# Mutations in a minibinder against deoxynogalonate monooxygenase

The target was bacterial deoxynogalonate monooxygenase.

Target sequence: MPGFEELDPKVTLADQFKTEEGPVVLVNLFTVDANEEDALVKAWSHDAAFMKTQPGYISTQLHKGIAGSSTFVNYAVWKDVESFRNAFTHPEFQHRIAQYPRTAIAKPHLFKKLAVDDHCVA

Starting binder sequence: GDDDDEEELKKNPQKFIEYYFELMSDLKEYAEKGDFKDKKLRKKAKEMYEEFKEALQQPFPPNLEYDEDGEVIEEYVKELKKAAKLLKKLKKAD

Computed backbone of the complex, before any changes:
Amino acid sequence: MPGFEELDPKVTLADQFKTEEGPVVLVNLFTVDANEEDALVKAWSHDAAFMKTQPGYISTQLHKGIAGSSTFVNYAVWKDVESFRNAFTHPEFQHRIAQYPRTAIAKPHLFKKLAVDDHCVA
Amino acid sequence: GDDDDEEELKKNPQKFIEYYFELMSDLKEYAEKGDFKDKKLRKKAKEMYEEFKEALQQPFPPNLEYDEDGEVIEEYVKELKKAAKLLKKLKKAD
Repeated sequence: MPGFEELDPKVTLADQFKTEEGPVVLVNLFTVDANEEDALVKAWSHDAAFMKTQPGYISTQLHKGIAGSSTFVNYAVWKDVESFRNAFTHPEFQHRIAQYPRTAIAKPHLFKKLAVDDHCVA
Repeated sequence: GDDDDEEELKKNPQKFIEYYFELMSDLKEYAEKGDFKDKKLRKKAKEMYEEFKEALQQPFPPNLEYDEDGEVIEEYVKELKKAAKLLKKLKKAD
């Protein structure tokens, strides 16, 4: 991974790894130089192939920023923090994220779905 | 002990990576919230945490290298051991 940035510096991904919660949603926001967009998608596809084999994987969806934006969002659902942490710290995953283009910056963070009356369910 | 932990981390890359993230979180907490009489110790915690944070911004921190036996190279293990030793001092001083 060329760069990681914390979405919330007060509660980092490492801090979240210490919790016991499930299900969780990984939201990973990417930015990259425009000339490296295809390289990012290729690298993402490669690490996603590994992640879908991991215990506790549920689903993933990569989104592209519209209007020519060189941004992406990965929305992925995992059984729990432990399952995601195990996959994320796996040496094979770590090796694959090293193949991302040098201008890529990722902001991964874990969320739980909220139930908000009359609007959404968890 | 520490000597047995070092050999385990060397032979188990996943445990190495998991411990790296744990140390990063613990050092951040002491750097931000530690109440130590020895200001030098708090400053060292901040410096170590900033080093870990910077490593995450360029290839996976650490960008692990392995020897011919598939073990994490000694240089990375030694760096993690320095951070773990500092954390032990911080925990005793808290």

All structures and effects on binding described here were computed, and none was measured in an experiment.

## L56Y

L56Y, in binder helix 3, was predicted to strengthen binding relative to the starting design. The leucine had only grazed target M1 and F4, and the tyrosine made no lasting contact, although binder P59 came to rest against target M1. Any benefit may therefore have been indirect. This mutant became the incumbent, the design on which further mutations were made.

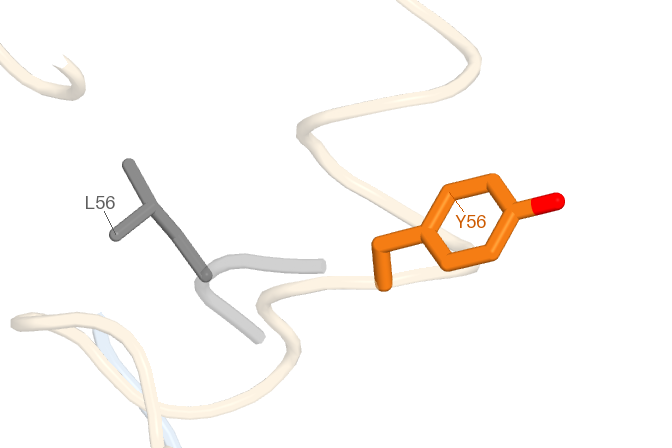
L56Y is shown with the old binder laid onto the new pose, the old side chain gray and the new one orange; target residues, otherwise blue, are too distant to be drawn. Throughout, dashed lines are the polar contacts of just the one model drawn; the text goes by what most predictions agree on, which may be fewer bonds.

## E18T

E18T, in binder helix 2, left predicted binding essentially unchanged. The glutamate had lain against target T89, and the threonine hydrogen-bonded to it instead. Binder E29 also came near the like-charged target D15, which may have offset the new bond. The incumbent was retained.

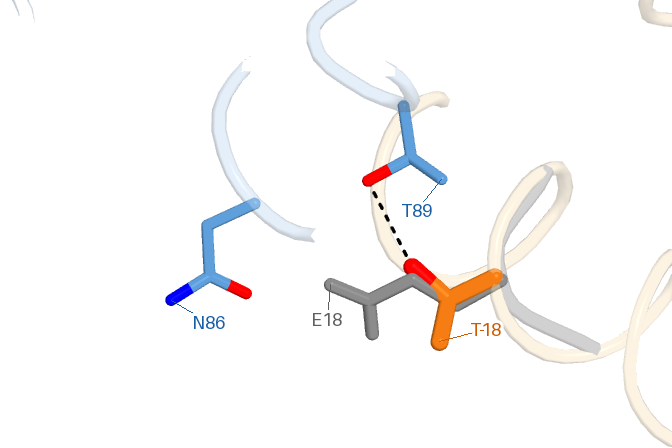
Binder mutation E18T is shown beside target N86 and T89.

## I17V and Y66F

The mutant combining I17V in helix 2 with Y66F in a loop was inferior by the score. Binder I17 had contacted target T89 and P91, whereas the smaller valine contacted T89 and Q94. Binder Y66 had brushed target P91, and phenylalanine kept no consistent contact. Poorer coverage of that proline was a plausible cost, but neither mutation was tested alone. Both were dropped.

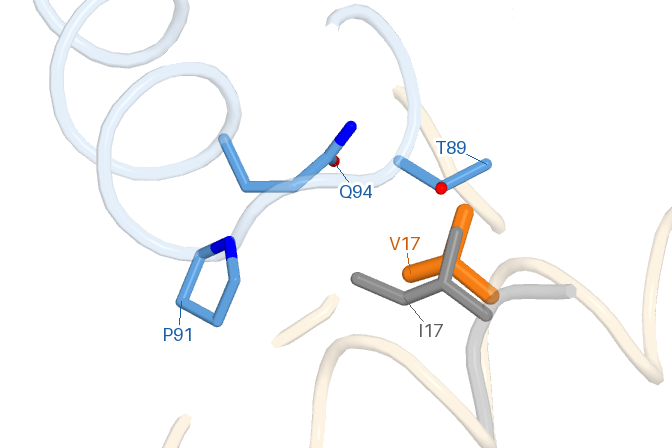
Binder mutation I17V is shown with target T89, P91 and Q94.

## M24E and P62A

With M24E in helix 2 and P62A in a loop, the design was expected to be a stronger binder. Binder M24 had only skimmed target A14; the glutamate settled against it, despite lying near the negative charge of target E6. Binder P62 had made marginal contact with target Q94, while the alanine formed a backbone hydrogen bond to Q94 and met target I97. Binder K28 also gained contact with target K10 and D15.

Replacing proline frees a backbone amide and relaxes the chain, which may have helped the loop fit, but the two contributions could not be separated. Both mutations joined L56Y in the incumbent.

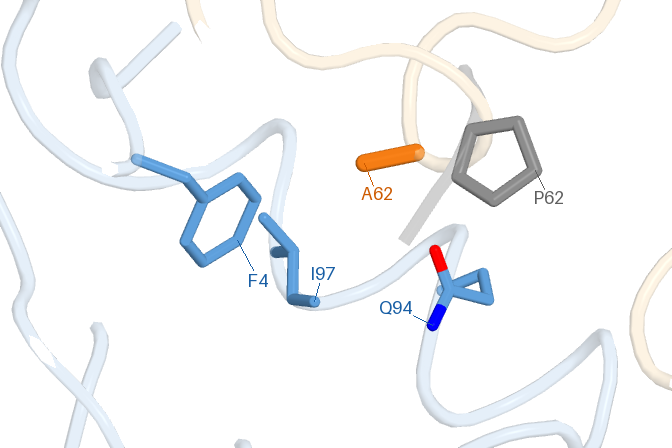
P62A is shown with target F4, Q94 and I97, the old binder laid onto the new pose.

## E24Q and Y56F

Together, E24Q in helix 2 and Y56F in helix 3 were predicted to weaken binding. Glutamine removed the like-charge pairing with target E6 but only grazed target T12 and A14. Binder Y56, which in this incumbent rested on target F4 and E6, gave way to a phenylalanine with no persistent contact. Binder I17 also lost target P91, and binder K28 no longer leaned on target K10 and D15. The lost packing apparently outweighed any relief of repulsion, and neither mutation was kept.

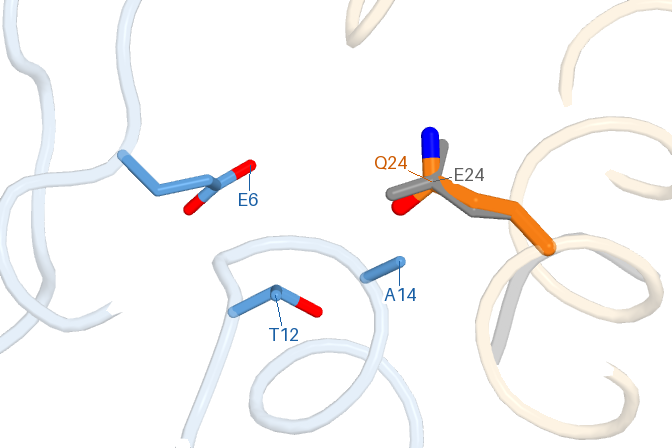
Binder mutation E24Q is shown near target E6, T12 and A14.

## F21L and S25L

The helix 2 mutant carrying F21L and S25L was far inferior by the score. In the incumbent, F21 had sat against target A14, F17, F88 and T89, while binder S25 had fitted against target A14, D15 and K18 and hydrogen-bonded to D15. The mutant could not be placed reliably on the target. Loss of the aromatic ring, a bulky nonpolar group at a small polar site, or both could have been responsible. The pair was discarded.

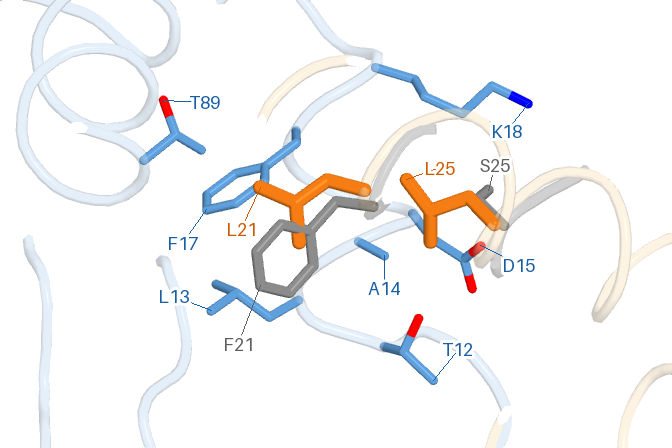
F21L and S25L are laid onto the earlier design's pose, beside target T12, L13, A14, D15, F17, K18 and T89.

## I17E

I17E, in helix 2, was predicted to weaken binding greatly. The isoleucine had lain across target T89, P91 and Q94, and the mutant yielded no trustworthy binding arrangement. A carboxylate is costly to remove from water and was probably ill suited to a patch that offered no positive charge in return. The incumbent kept I17.

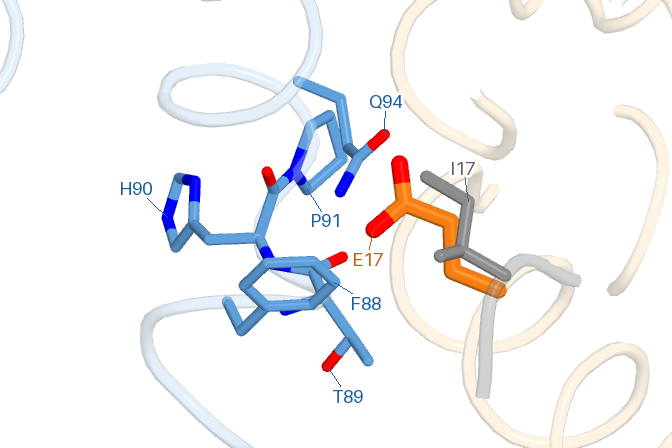
I17E is laid onto the earlier design's pose, with target F88, T89, H90, P91 and Q94.

## Q14H and Q57E

A weaker binder was expected from Q14H in helix 2 combined with Q57E in helix 3. The histidine preserved the glutamine's hydrogen bond to the target N86 backbone and its contacts with T89, H90 and P91, adding packing against N86 and a hydrogen bond to T89. Binder Q57 had lightly touched target G3 and F4, whereas the glutamate held no regular contact.

Elsewhere, binder P61 gained target Q94, binder E24 left target E6 and A14, and binder K28 lost target K10. These mixed changes did not identify a cause, and neither mutation was carried forward.

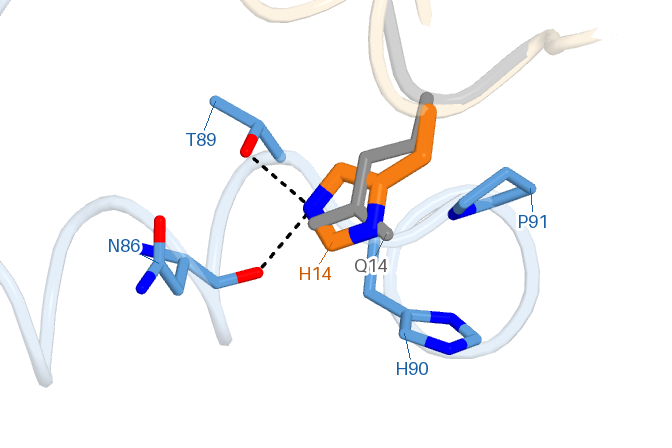
Binder mutation Q14H is shown with target N86, T89, H90 and P91.

## P13A

By the score, P13A in helix 2 was about level with the incumbent. Alanine rested against target P91 as the proline had, suggesting that a small nonpolar side chain sufficed there. The mutation was not adopted.

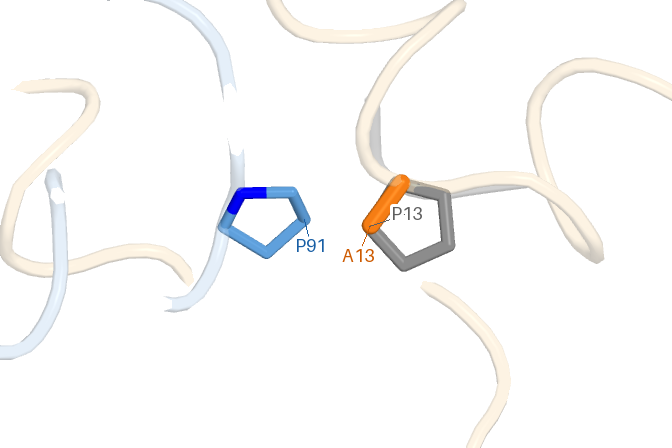
Binder mutation P13A is shown next to target P91.

## K40E and P61L

The mutant with K40E in helix 3 and P61L in a loop was superior by the score. Binder position 40 made no sustained target contact with either residue. Binder P61 had only brushed target Q94, while the longer leucine lay against it. Binder Q57 gained a backbone-to-backbone hydrogen bond with target F4; binder P59 lost target P2, and binder A62 lost its hydrogen bond to target Q94.

The contacts suggested a resettled loop, although an indirect effect of the charge reversal could not be excluded. Both mutations entered the incumbent.

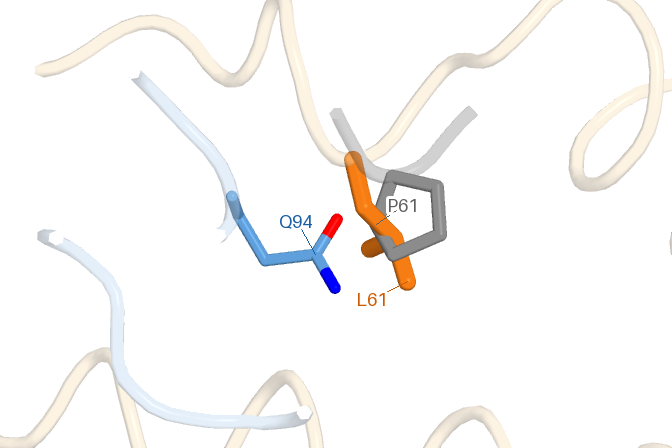
Binder mutation P61L is shown beside target Q94.

## I17L

I17L was expected to give a much weaker binder. In helix 2, the leucine retained target T89 and Q94 but lost P91. Binder P13, P59 and L61 also lost target P91, F4 and Q94, respectively. Because leucine and isoleucine differ only in branching, the site appeared to require a particular shape as well as hydrophobicity. The mutant was rejected.

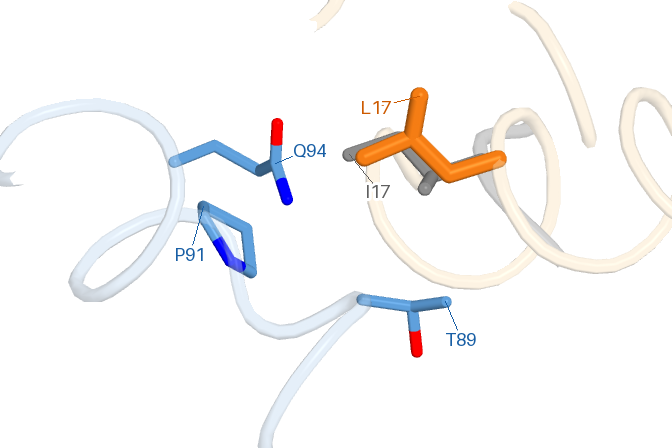
Binder mutation I17L is shown with target T89, P91 and Q94.

## Q57N

Shortening a helix 3 side chain through Q57N was predicted to weaken binding sharply. Binder Q57 had bonded backbone to backbone with target F4; the asparagine instead touched F4 and hydrogen-bonded to its backbone. Binder E24, P59 and L61 lost target A14, F4 and Q94, respectively, so the new local arrangement may have come at the expense of the wider fit. Q57 was retained.

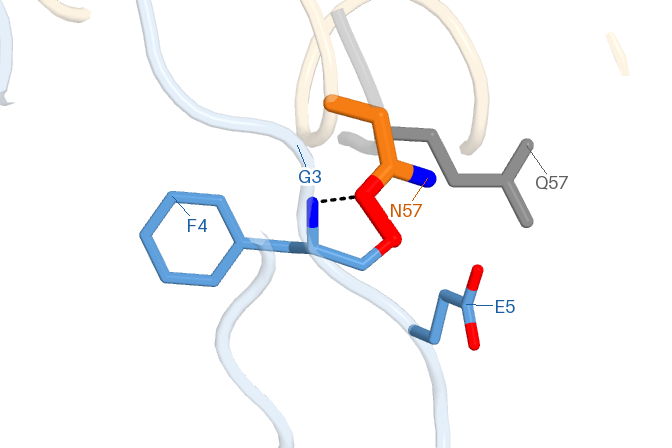
Binder mutation Q57N is shown alongside target G3, F4 and E5.

## P59G

The loop mutation P59G made no appreciable difference to predicted binding. The proline had rested on target F4, whereas glycine merely skimmed target M1. Binder E24 lost target A14 and binder L61 lost target Q94. Similar losses had accompanied Q57N, so they were unlikely to explain that result on their own. The incumbent stood.

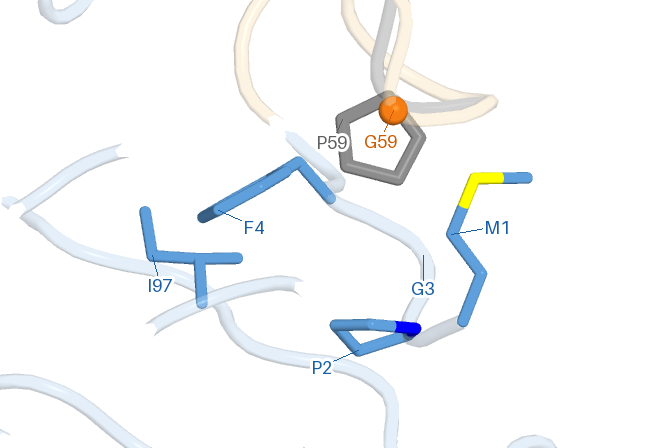
Binder mutation P59G is shown with target M1, P2, G3, F4 and I97.

## E18Q

E18Q, in helix 2, was markedly inferior by the score. The glutamine kept the contact with target T89 and added hydrogen bonds to N86 and T89. However, binder Q14 lost both its hydrogen bond and its packing with T89, and binder P59 lost target F4. The new amide may have competed with Q14, one helical turn away. Charge loss alone was an unlikely cause, since threonine had been tolerated in an earlier incumbent. The mutation was dropped.

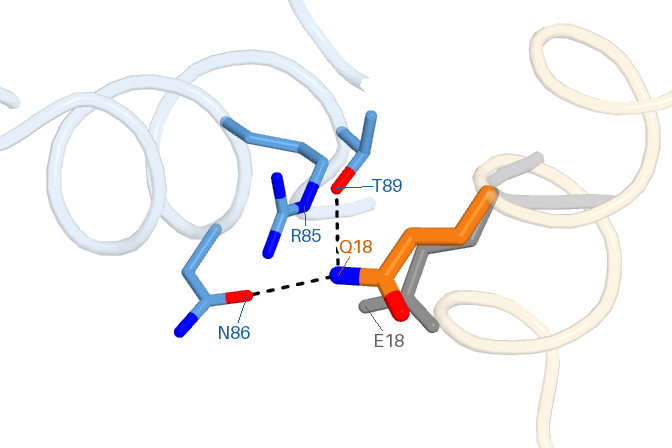
Binder mutation E18Q is shown near target R85, N86 and T89.

## I17M

A much weaker binder was predicted for I17M. Like leucine, the flexible methionine reached target T89 and Q94 from helix 2 but missed P91. Binder Q14 lost its hydrogen bond to target T89, and binder L61 parted from target Q94. This again suggested that isoleucine's shape suited the site, and I17 stayed.

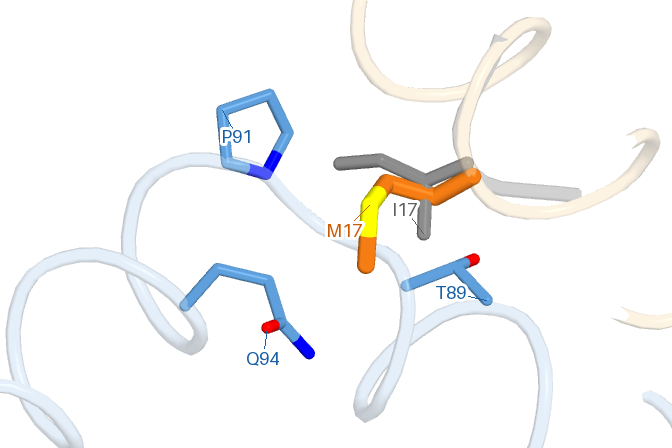
Binder mutation I17M is shown with target T89, P91 and Q94.

## Q57N and D69N

Pairing Q57N in helix 3 with D69N in a loop was predicted to weaken binding substantially. Binder N57 contacted target G3 and F4 and hydrogen-bonded to the F4 backbone, replacing the backbone-to-backbone bond. Binder position 69 had no stable contact before or after.

Binder Y56 gained target F88, and binder A62 formed a backbone hydrogen bond to target H95. Against this, binder Q14 lost its bond to target T89, and binder E24 and K28 lost packing with target A14 and D15, respectively. Q57N was the likely cause, given its effect alone. Neither mutation was kept.

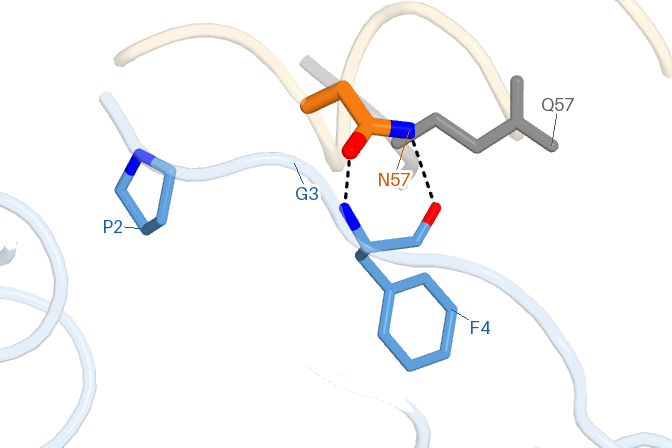
Binder mutation Q57N is shown with target P2, G3 and F4.

## The final design

The last incumbent, carrying M24E, K40E, L56Y, P61L and P62A, was the best design overall. It was far superior to the start by the score, and its interface was predicted with confidence.

Final binder sequence: GDDDDEEELKKNPQKFIEYYFELESDLKEYAEKGDFKDKELRKKAKEMYEEFKEAYQQPFLANLEYDEDGEVIEEYVKELKKAAKLLKKLKKAD

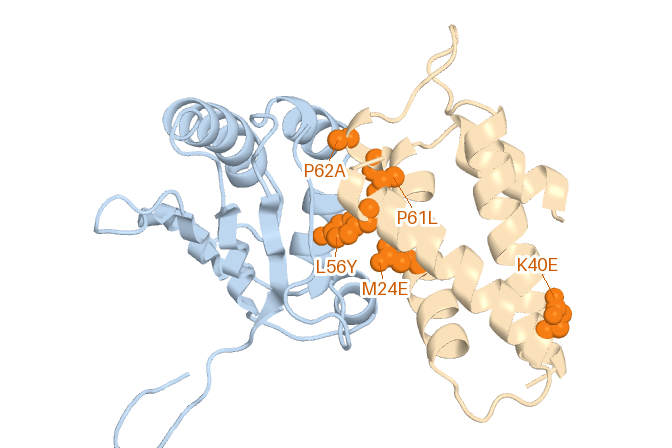
The final complex is shown with the target pale blue, the binder pale orange and side chains that differ from the start as orange spheres.

## What the predictions favored against this target

Binder helix 2 carried most of the modelled interface. The predictions favored isoleucine at position 17, against target T89, P91 and Q94, with binder Q14 free to hydrogen-bond to target N86 and T89. They also favored aromatic F21, facing target F17 and F88, together with small, polar S25, although these were only tested jointly. Binder D26 and K28 formed salt bridges with target K18 and D15, respectively, but were never varied. Binder position 13 accepted proline or alanine, and position 18 glutamate or threonine.

Beyond that helix, the favored binder placed Y56 and the Q57 backbone against target F4, and nonpolar L61 and A62 against target Q94 and I97. The two loop mutations arrived with K40E and M24E, respectively, so their individual value remained uncertain. Binder position 59 tolerated glycine.

The changes to avoid, by prediction, were glutamate, leucine or methionine at binder position 17, glutamine at 18, asparagine at 57, and paired leucines at 21 and 25. Neither chemical similarity nor an added hydrogen bond ensured stronger predicted binding, so each mutation had to be judged across the whole interface.